Shaping a nanobody against a GIY-YIG domain-containing protein

This site on a GIY-YIG domain-containing protein from Chloroflexota poses a mixed chemical problem. Nonpolar side chains lie among charged groups and exposed backbone, so a binder must cover greasy patches without stranding polar atoms away from water.

Target sequence: MTATGKPTGEHSGSLPDSSGTYGLLLALPQSVQLRIGALGECRFETGWYVYLGSALGPGGLSARVGRHIGAQGRMHWHIDYLTRVAEVVRVGWRVGVERRECGWAQAVGGWPGARLALARFGASDCRCDTHLWTFSEQPDLARLPGAIALLDLAEPLP

Starting nanobody: QVQLQESGGGLVQAGGSLRLSCAASGRTDGIFKMAWFRQTPGKEREFVAAIRWIAGTTLYADSVKGRLTISRGNAKNTVSLQMNVLKPDDTAVYYCAARAFIDGEIKVYWGQGTQVTVSS

Predicted starting complex, target first:
Amino acid sequence: MTATGKPTGEHSGSLPDSSGTYGLLLALPQSVQLRIGALGECRFETGWYVYLGSALGPGGLSARVGRHIGAQGRMHWHIDYLTRVAEVVRVGWRVGVERRECGWAQAVGGWPGARLALARFGASDCRCDTHLWTFSEQPDLARLPGAIALLDLAEPLP
Amino acid sequence: QVQLQESGGGLVQAGGSLRLSCAASGRTDGIFKMAWFRQTPGKEREFVAAIRWIAGTTLYADSVKGRLTISRGNAKNTVSLQMNVLKPDDTAVYYCAARAFIDGEIKVYWGQGTQVTVSS
Repeated sequence: MTATGKPTGEHSGSLPDSSGTYGLLLALPQSVQLRIGALGECRFETGWYVYLGSALGPGGLSARVGRHIGAQGRMHWHIDYLTRVAEVVRVGWRVGVERRECGWAQAVGGWPGARLALARFGASDCRCDTHLWTFSEQPDLARLPGAIALLDLAEPLP
Repeated sequence: QVQLQESGGGLVQAGGSLRLSCAASGRTDGIFKMAWFRQTPGKEREFVAAIRWIAGTTLYADSVKGRLTISRGNAKNTVSLQMNVLKPDDTAVYYCAARAFIDGEIKVYWGQGTQVTVSS
């Protein structure tokens, strides 16, 4: 559990194969316009994004989050379009079969500086306003509700 | 497993240029960052340049800014290091590194290195 430091922390981290709920912190280095399935043409401003999702399928958290980090393969979910141009820099996650992503999306929407990035993004199976929030300043995924594990991909090089 | 192979090293006169290349093979779909490091005998490896795989954002050591440029190569799963206005102090073994998310873990892979020698 190193918070930030570096000399003590190794760069390694792991996610389990278990089912769970996760949040992605994404960095978008320049504004883009994307066509996202049924949502159509969507504009994304430079900045920080937080996406909430669940990993209830085969391979659980490891497989689902790995797909987002690698950002390769076919387009399937709304988030797949964004990860092609934005970089996942941190993941927050919690094991369990309960779908918490809607509650997490509501919580993130209440964070300082949160703005709705795109209505109904990632929310086709629920009534949430969105599962994608945008920020001008880097938000802190540690604020996600409950006992959260964190994986940092933006750590210094060895 | 990810395998990295550097190429393009060699002997060059001061003020000259070289282009290094690094090809990744194996389980490359998990790579999210690639970098160049260099090492002279008796010293620790030092950071040279890095590129975030998806976003394309780059970072450079102060000692090489303006002279060395990291970019994604034309071939799939490659990165390049364009080295201009080379100095004798740039003489080193240059190593390619990759950070990848594989099997639930973040892993670091290293190439074997390629020698760059800059003569006065």

All structures and outcomes here are computed rather than measured, with each effect resting on a model's assessment of the predicted interface. Numbering is sequential along each chain, not by an antibody scheme. Mutations are always in the binder, and each mutant is made from the working design, the best so far.

Problem. The first mutant changes CDR2: W to L at position 53 and I to L at position 54. W53 has no stable target contact, while I54 rests against target A71 and R84. Is this mutant predicted to be a weaker or stronger partner?

Solution. Stronger, it appears, and both mutations enter the working design. L54 meets target T83 and R84, while L53 stays unengaged. The pose shifts, and binder K33 and R52 gain hydrogen bonds to the target backbone at L153 and V88. Leucine's shape may seat the loop better, though neither mutation is tested alone.

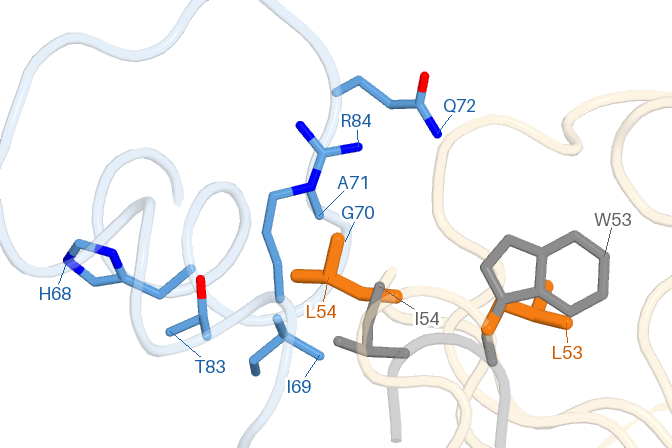
W to L at position 53 and I to L at position 54, old side chains gray and new orange, with target residues including A71, T83 and R84 in blue. These views use one predicted model apiece and draw its polar contacts as dashes; the description keeps to bonds found in a majority of the models.

Problem. Next come A to N at position 55 in CDR2 and D to N at position 103 in CDR3. A55 lies against target V85 and A86, and D103 grazes target S62. Does the pair affect predicted binding?

Solution. It seems to: binding weakens. Both asparagines make only glancing contact, and binder R52 loses its salt bridge to target E87. A larger, polar residue at 55 may unsettle CDR2.

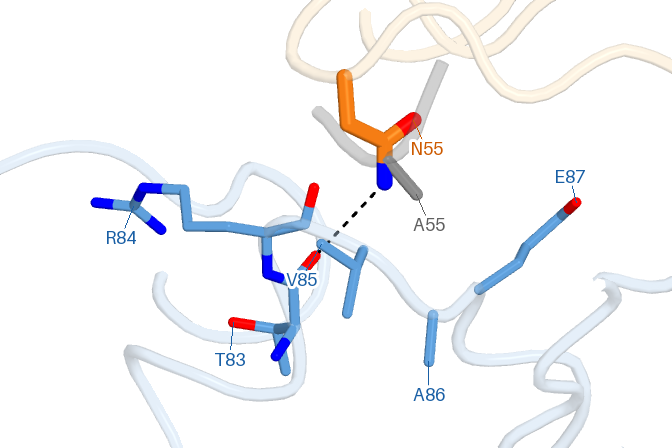
A to N at position 55, beside target T83 through E87.

Problem. This CDR3 mutant has I to L at position 106 and Y to V at position 109. I106 pairs its backbone with target S12 and G13 and touches target L151 and L153. Y109 brushes target T8. Is binding predicted to be tighter than the working design's?

Solution. No, it is essentially unchanged, and neither mutation is kept. L106 retains the contacts with target G13 and both leucines, suggesting that a similarly sized hydrocarbon can do the same job.

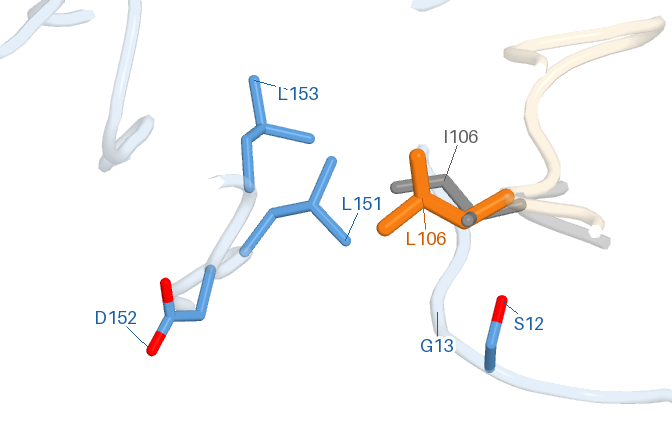
I to L at position 106, with target G13, L151 and L153.

Problem. Consider K to V at position 33 in CDR1 with I to T at position 106. K33 hydrogen-bonds to the backbone of target L153, and I106 contacts target S12, G13, L151 and L153. True or false: the pair would favor binding.

Solution. False; predicted binding is about the same. V33 disengages, and T106 keeps only target L151. Gains elsewhere, including a hydrogen bond from binder R99 to target P156, may compensate.

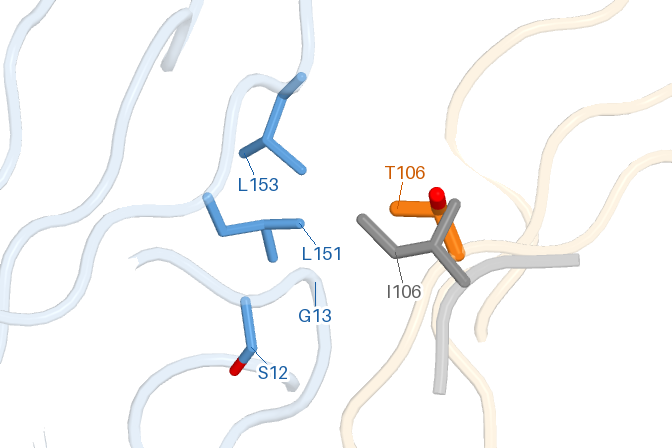
I to T at position 106, with target S12, G13, L151 and L153.

Problem. CDR3 now receives G to S at position 104 and V to T at position 108. The old residues form backbone hydrogen bonds with target L15 and E10, respectively. Is the modelled mutant a weaker or stronger partner?

Solution. Apparently neither, so the working design stands. Both backbone bonds survive, plausibly because they need no particular side chain. S104 also hydrogen-bonds to target D17 and S62, without evident benefit.

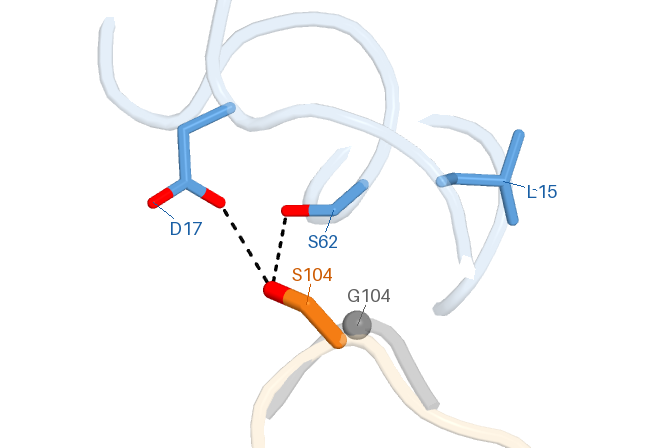
G to S at position 104, near target L15, D17 and S62.

Problem. Take F to V at position 32 in CDR1 with Y to F at position 109. F32 spans target I69 and L153, while Y109 skims target T8. Say whether predicted binding is affected.

Solution. It seems to be: binding weakens greatly. V32 reaches only target I69, F109 has no lasting contact, and the pose shifts. Losing the ring at 32 is the likelier cause, since an earlier mutant tolerates a change at 109.

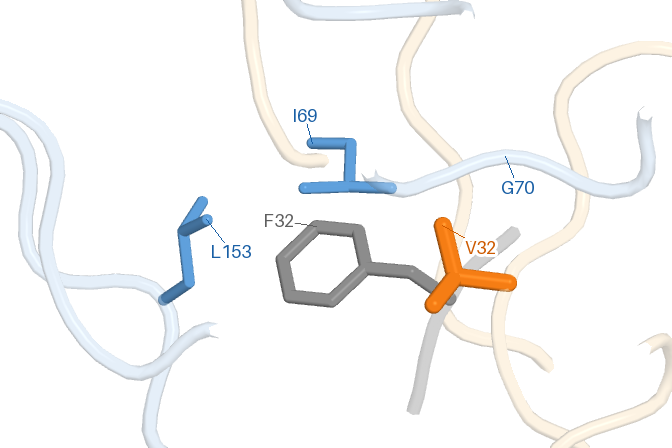
F to V at position 32, with target I69 and L153.

Problem. The mutation is F to L at position 101 in CDR3, where the ring touches target L15, S62 and G66. Is the mutant expected to bind more tightly than the working design?

Solution. Yes, predicted binding is tighter, and L101 is carried forward. It touches only target L15, but binder L54, I106 and V108 gain packing against target G70, G13 and P158, respectively. A smaller hydrophobic residue may let the surrounding loops settle closer.

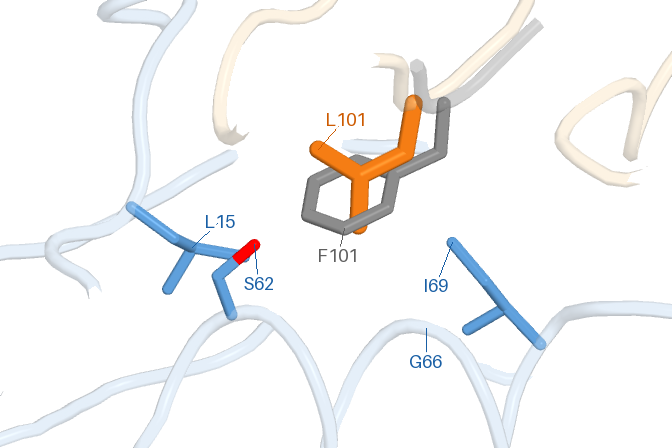
F to L at position 101, with target L15, S62 and G66.

Problem. Now try I to V at position 106. I106 shares a backbone hydrogen bond with target G13 and nestles against target G13 and L151. True or false: this mutation would favor binding.

Solution. False; it is predicted to disfavor binding strongly. V106 retains only target L151. Shorter reach may matter now that binder L101 is present, but the earlier threonine mutant loses similar contacts harmlessly, so contacts alone do not explain the drop.

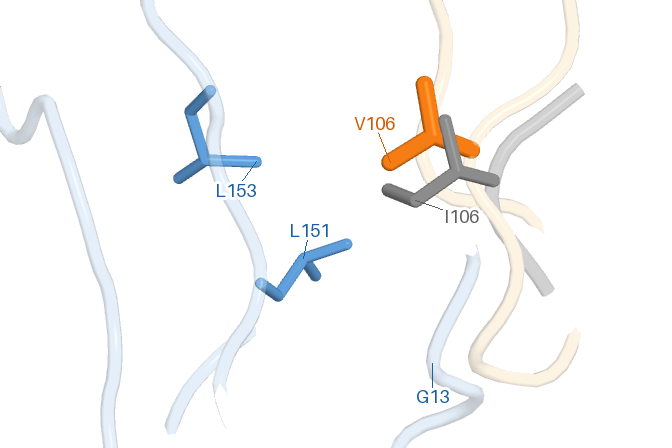
I to V at position 106, with target G13, L151 and L153.

Problem. This mutant carries K to A at position 33. In the working design, K33 donates hydrogen bonds to the backbone of target A154 and E155. Is a weaker or stronger partner predicted?

Solution. Apparently neither, and K33 stays. A33 makes no stable contact, while binder R52 finds the backbone of target L153, perhaps compensating. The hydrogen bond between binder I106 and target G13 also disappears, so it seems dispensable here.

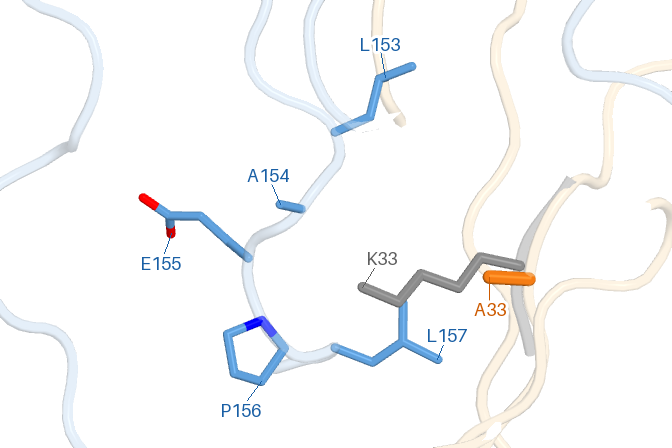
K to A at position 33, beside target L153 through L157.

Problem. E to S at position 105 accompanies V to F at position 108 in CDR3. E105 lightly touches target G13 and S14, and V108 sits against target P158. Does this alter modelled binding?

Solution. It seems to: binding weakens sharply. S105 grazes target S14, F108 still meets target P158, and binder I106 loses hold of target G13. The bulky ring may displace CDR3, though losing the glutamate could contribute.

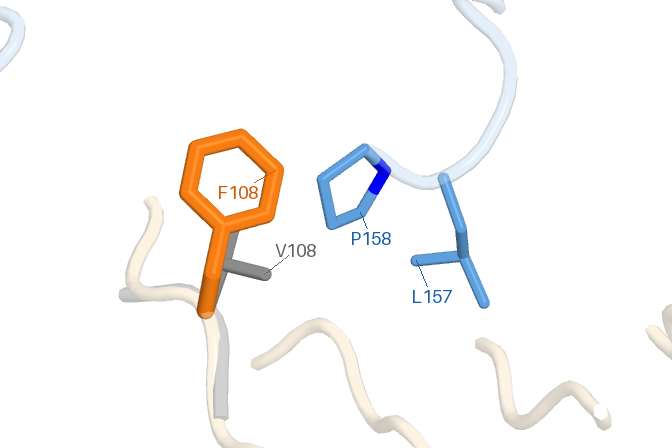
V to F at position 108, with target L157 and P158.

Problem. A to N at position 55 is now made alone. A55 rests on target A86. Is this mutant predicted to bind more tightly?

Solution. No; computed binding is far weaker. N55 hydrogen-bonds to the backbone of target T83 and A86 and touches target R84, but binder T57 loses target P29 and E87. Both asparagine mutants disturb neighboring CDR2 contacts, suggesting that new hydrogen bonds cannot repay the cost of fitting an amide here.

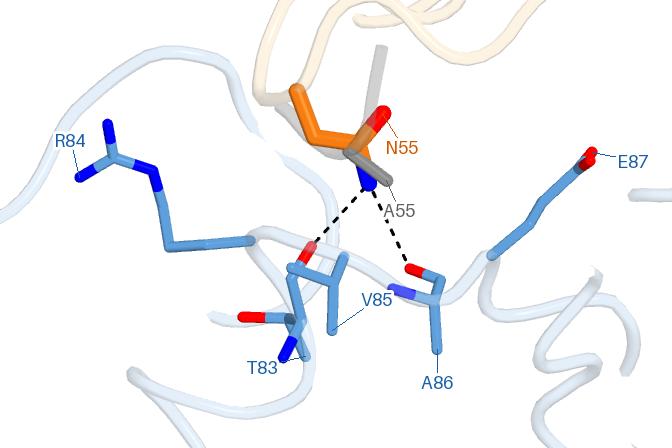
A to N at position 55, with target T83, R84 and A86.

Problem. Consider L to S at position 54. L54 lies among target I69, G70, A71, T83 and R84. True or false: serine would favor binding.

Solution. False; predicted binding falls steeply. S54 merely skims the patch, and binder T57 loses target P29 and E87. A small hydroxyl side chain probably cannot replace the nonpolar surface that leucine buries.

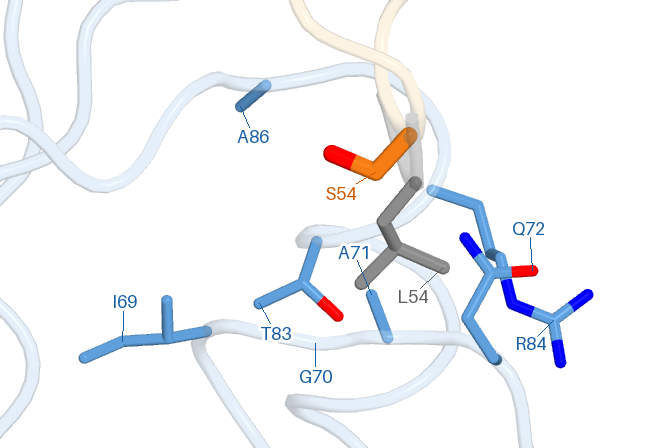
L to S at position 54, with target I69, A71, T83 and R84.

Problem. The mutation is F to W at position 32, where phenylalanine contacts target I69 and L153. Is the mutant expected to be a weaker or stronger partner?

Solution. Much weaker, it appears. W32 touches the same residues, yet binder T57 parts from target P29 and E87. Together with the valine mutant, this suggests a space sized for phenylalanine.

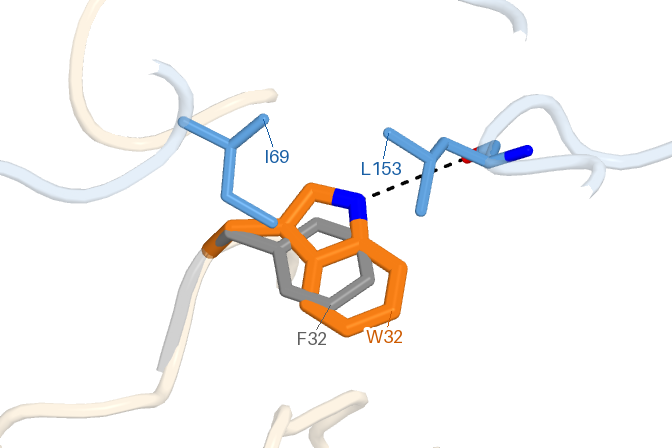
F to W at position 32, with target I69 and L153.

Problem. Combine K to Y at position 33 with V to Y at position 108. K33 bonds to the backbone of target A154 and E155, and V108 touches target P158. Say whether computed binding changes.

Solution. It seems to: binding becomes far weaker. Both tyrosines meet target L157, and Y108 keeps target P158. The pose shifts, and binder F37 loses that proline. Crowding at the target's tail is plausible, but neither ring can be blamed alone.

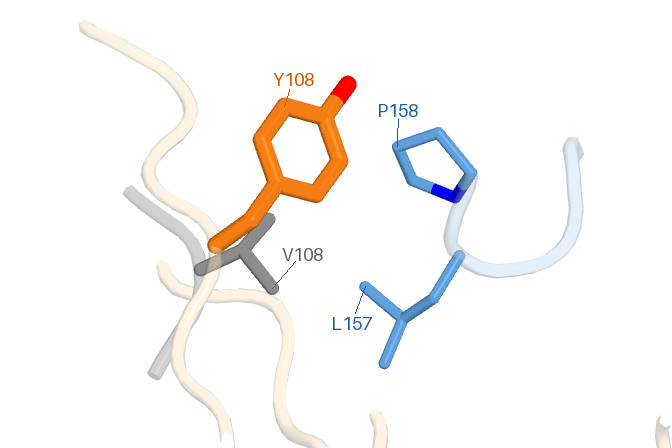
V to Y at position 108, with target L157 and P158.

Problem. Next is L to G at position 54, whose leucine contacts target I69 through A71, T83 and R84. Is binding predicted to be tighter than the working design's?

Solution. No; it is expected to be much weaker. G54 only brushes target A71, T83 and R84, and the pose moves. As with serine, lost packing is the likely cause, perhaps compounded by glycine's flexibility.

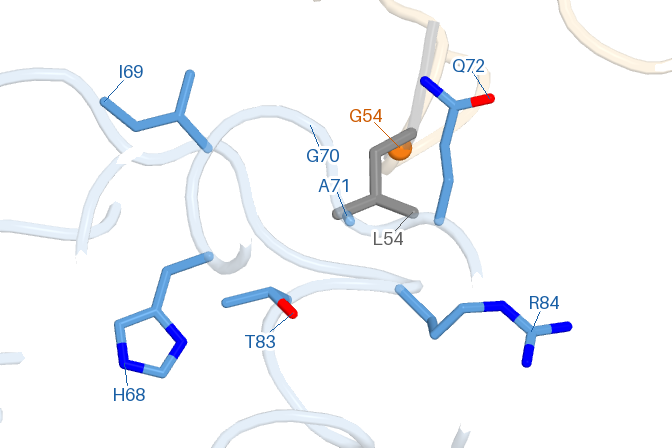
L to G at position 54, with target I69, A71, T83 and R84.

Problem. This mutant pairs K to L at position 33 with V to T at position 108. K33 engages the backbone of target A154 and E155, and V108 leans on target P158. True or false: the pair would favor binding.

Solution. False; modelled binding suffers greatly. L33 presses against target L157, which T108 only grazes, and the packing between position 108 and target P158 is gone. Threonine is tolerated in an earlier mutant, before that packing forms, so either the changed setting or L33 may be responsible.

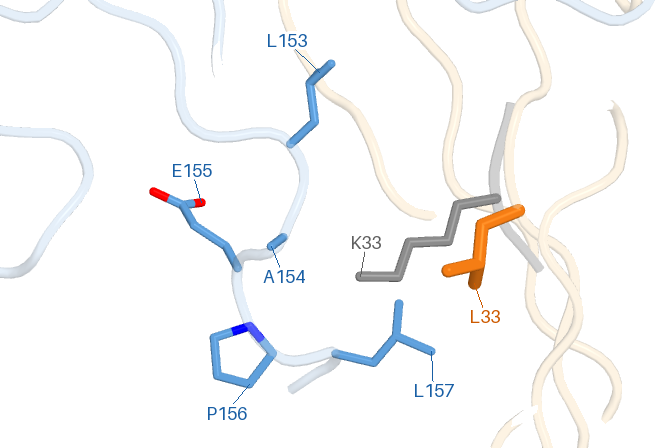
K to L at position 33, beside target L153 through L157.

Problem. Take V to W at position 108 alone, replacing the valine that lies against target P158. Is a weaker or stronger partner predicted?

Solution. Far weaker, it appears. The mutant cannot be placed reliably on the target, so its contacts are unknown. Excess bulk would be consistent with the other aromatic mutants at this position.

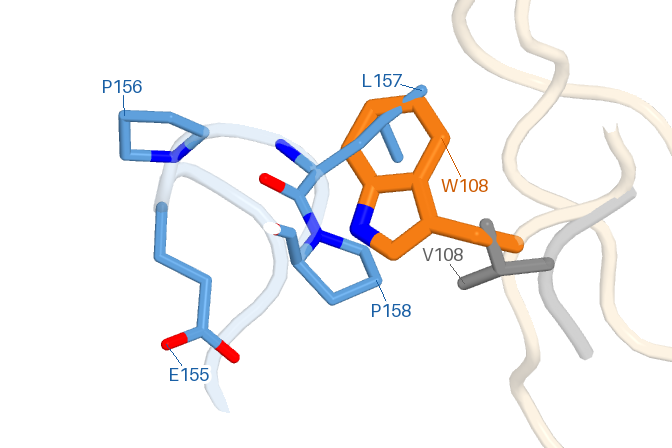
V to W at position 108, laid onto the working design's pose beside target E155 through P158.

The best design overall carries W to L at position 53, I to L at position 54 and F to L at position 101. It has a confidently modelled interface and is predicted to bind far better than the start.

Final sequence: QVQLQESGGGLVQAGGSLRLSCAASGRTDGIFKMAWFRQTPGKEREFVAAIRLLAGTTLYADSVKGRLTISRGNAKNTVSLQMNVLKPDDTAVYYCAARALIDGEIKVYWGQGTQVTVSS

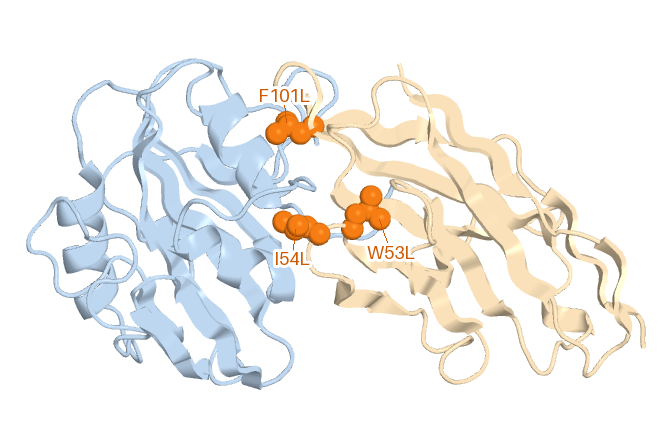
The whole final complex, target pale blue and binder pale orange, with side chains that differ from the start as orange spheres.

The predictions favor nonpolar side chains of closely matched size. Binder F32 bridges target I69 and L153, binder L54 fills the patch around target A71 and T83, and binder L101 meets target L15. Position 106 suits isoleucine, or possibly leucine, against target L151. Binder V108 joins framework residues F37, F47 and W110 in holding the target's tail, P156 through P158.

Around this packing, the favored design keeps binder R52 and T57 on target E87, binder R99 on target D152 and E155, and a small alanine at 55. Position 33 accepts lysine or alanine. The predictions argue against serine or glycine at 54, asparagine at 55, resizing the ring at 32, valine at 106 and aromatic bulk at 108. They favor a good fit across the whole interface over extra hydrogen bonds at any one position.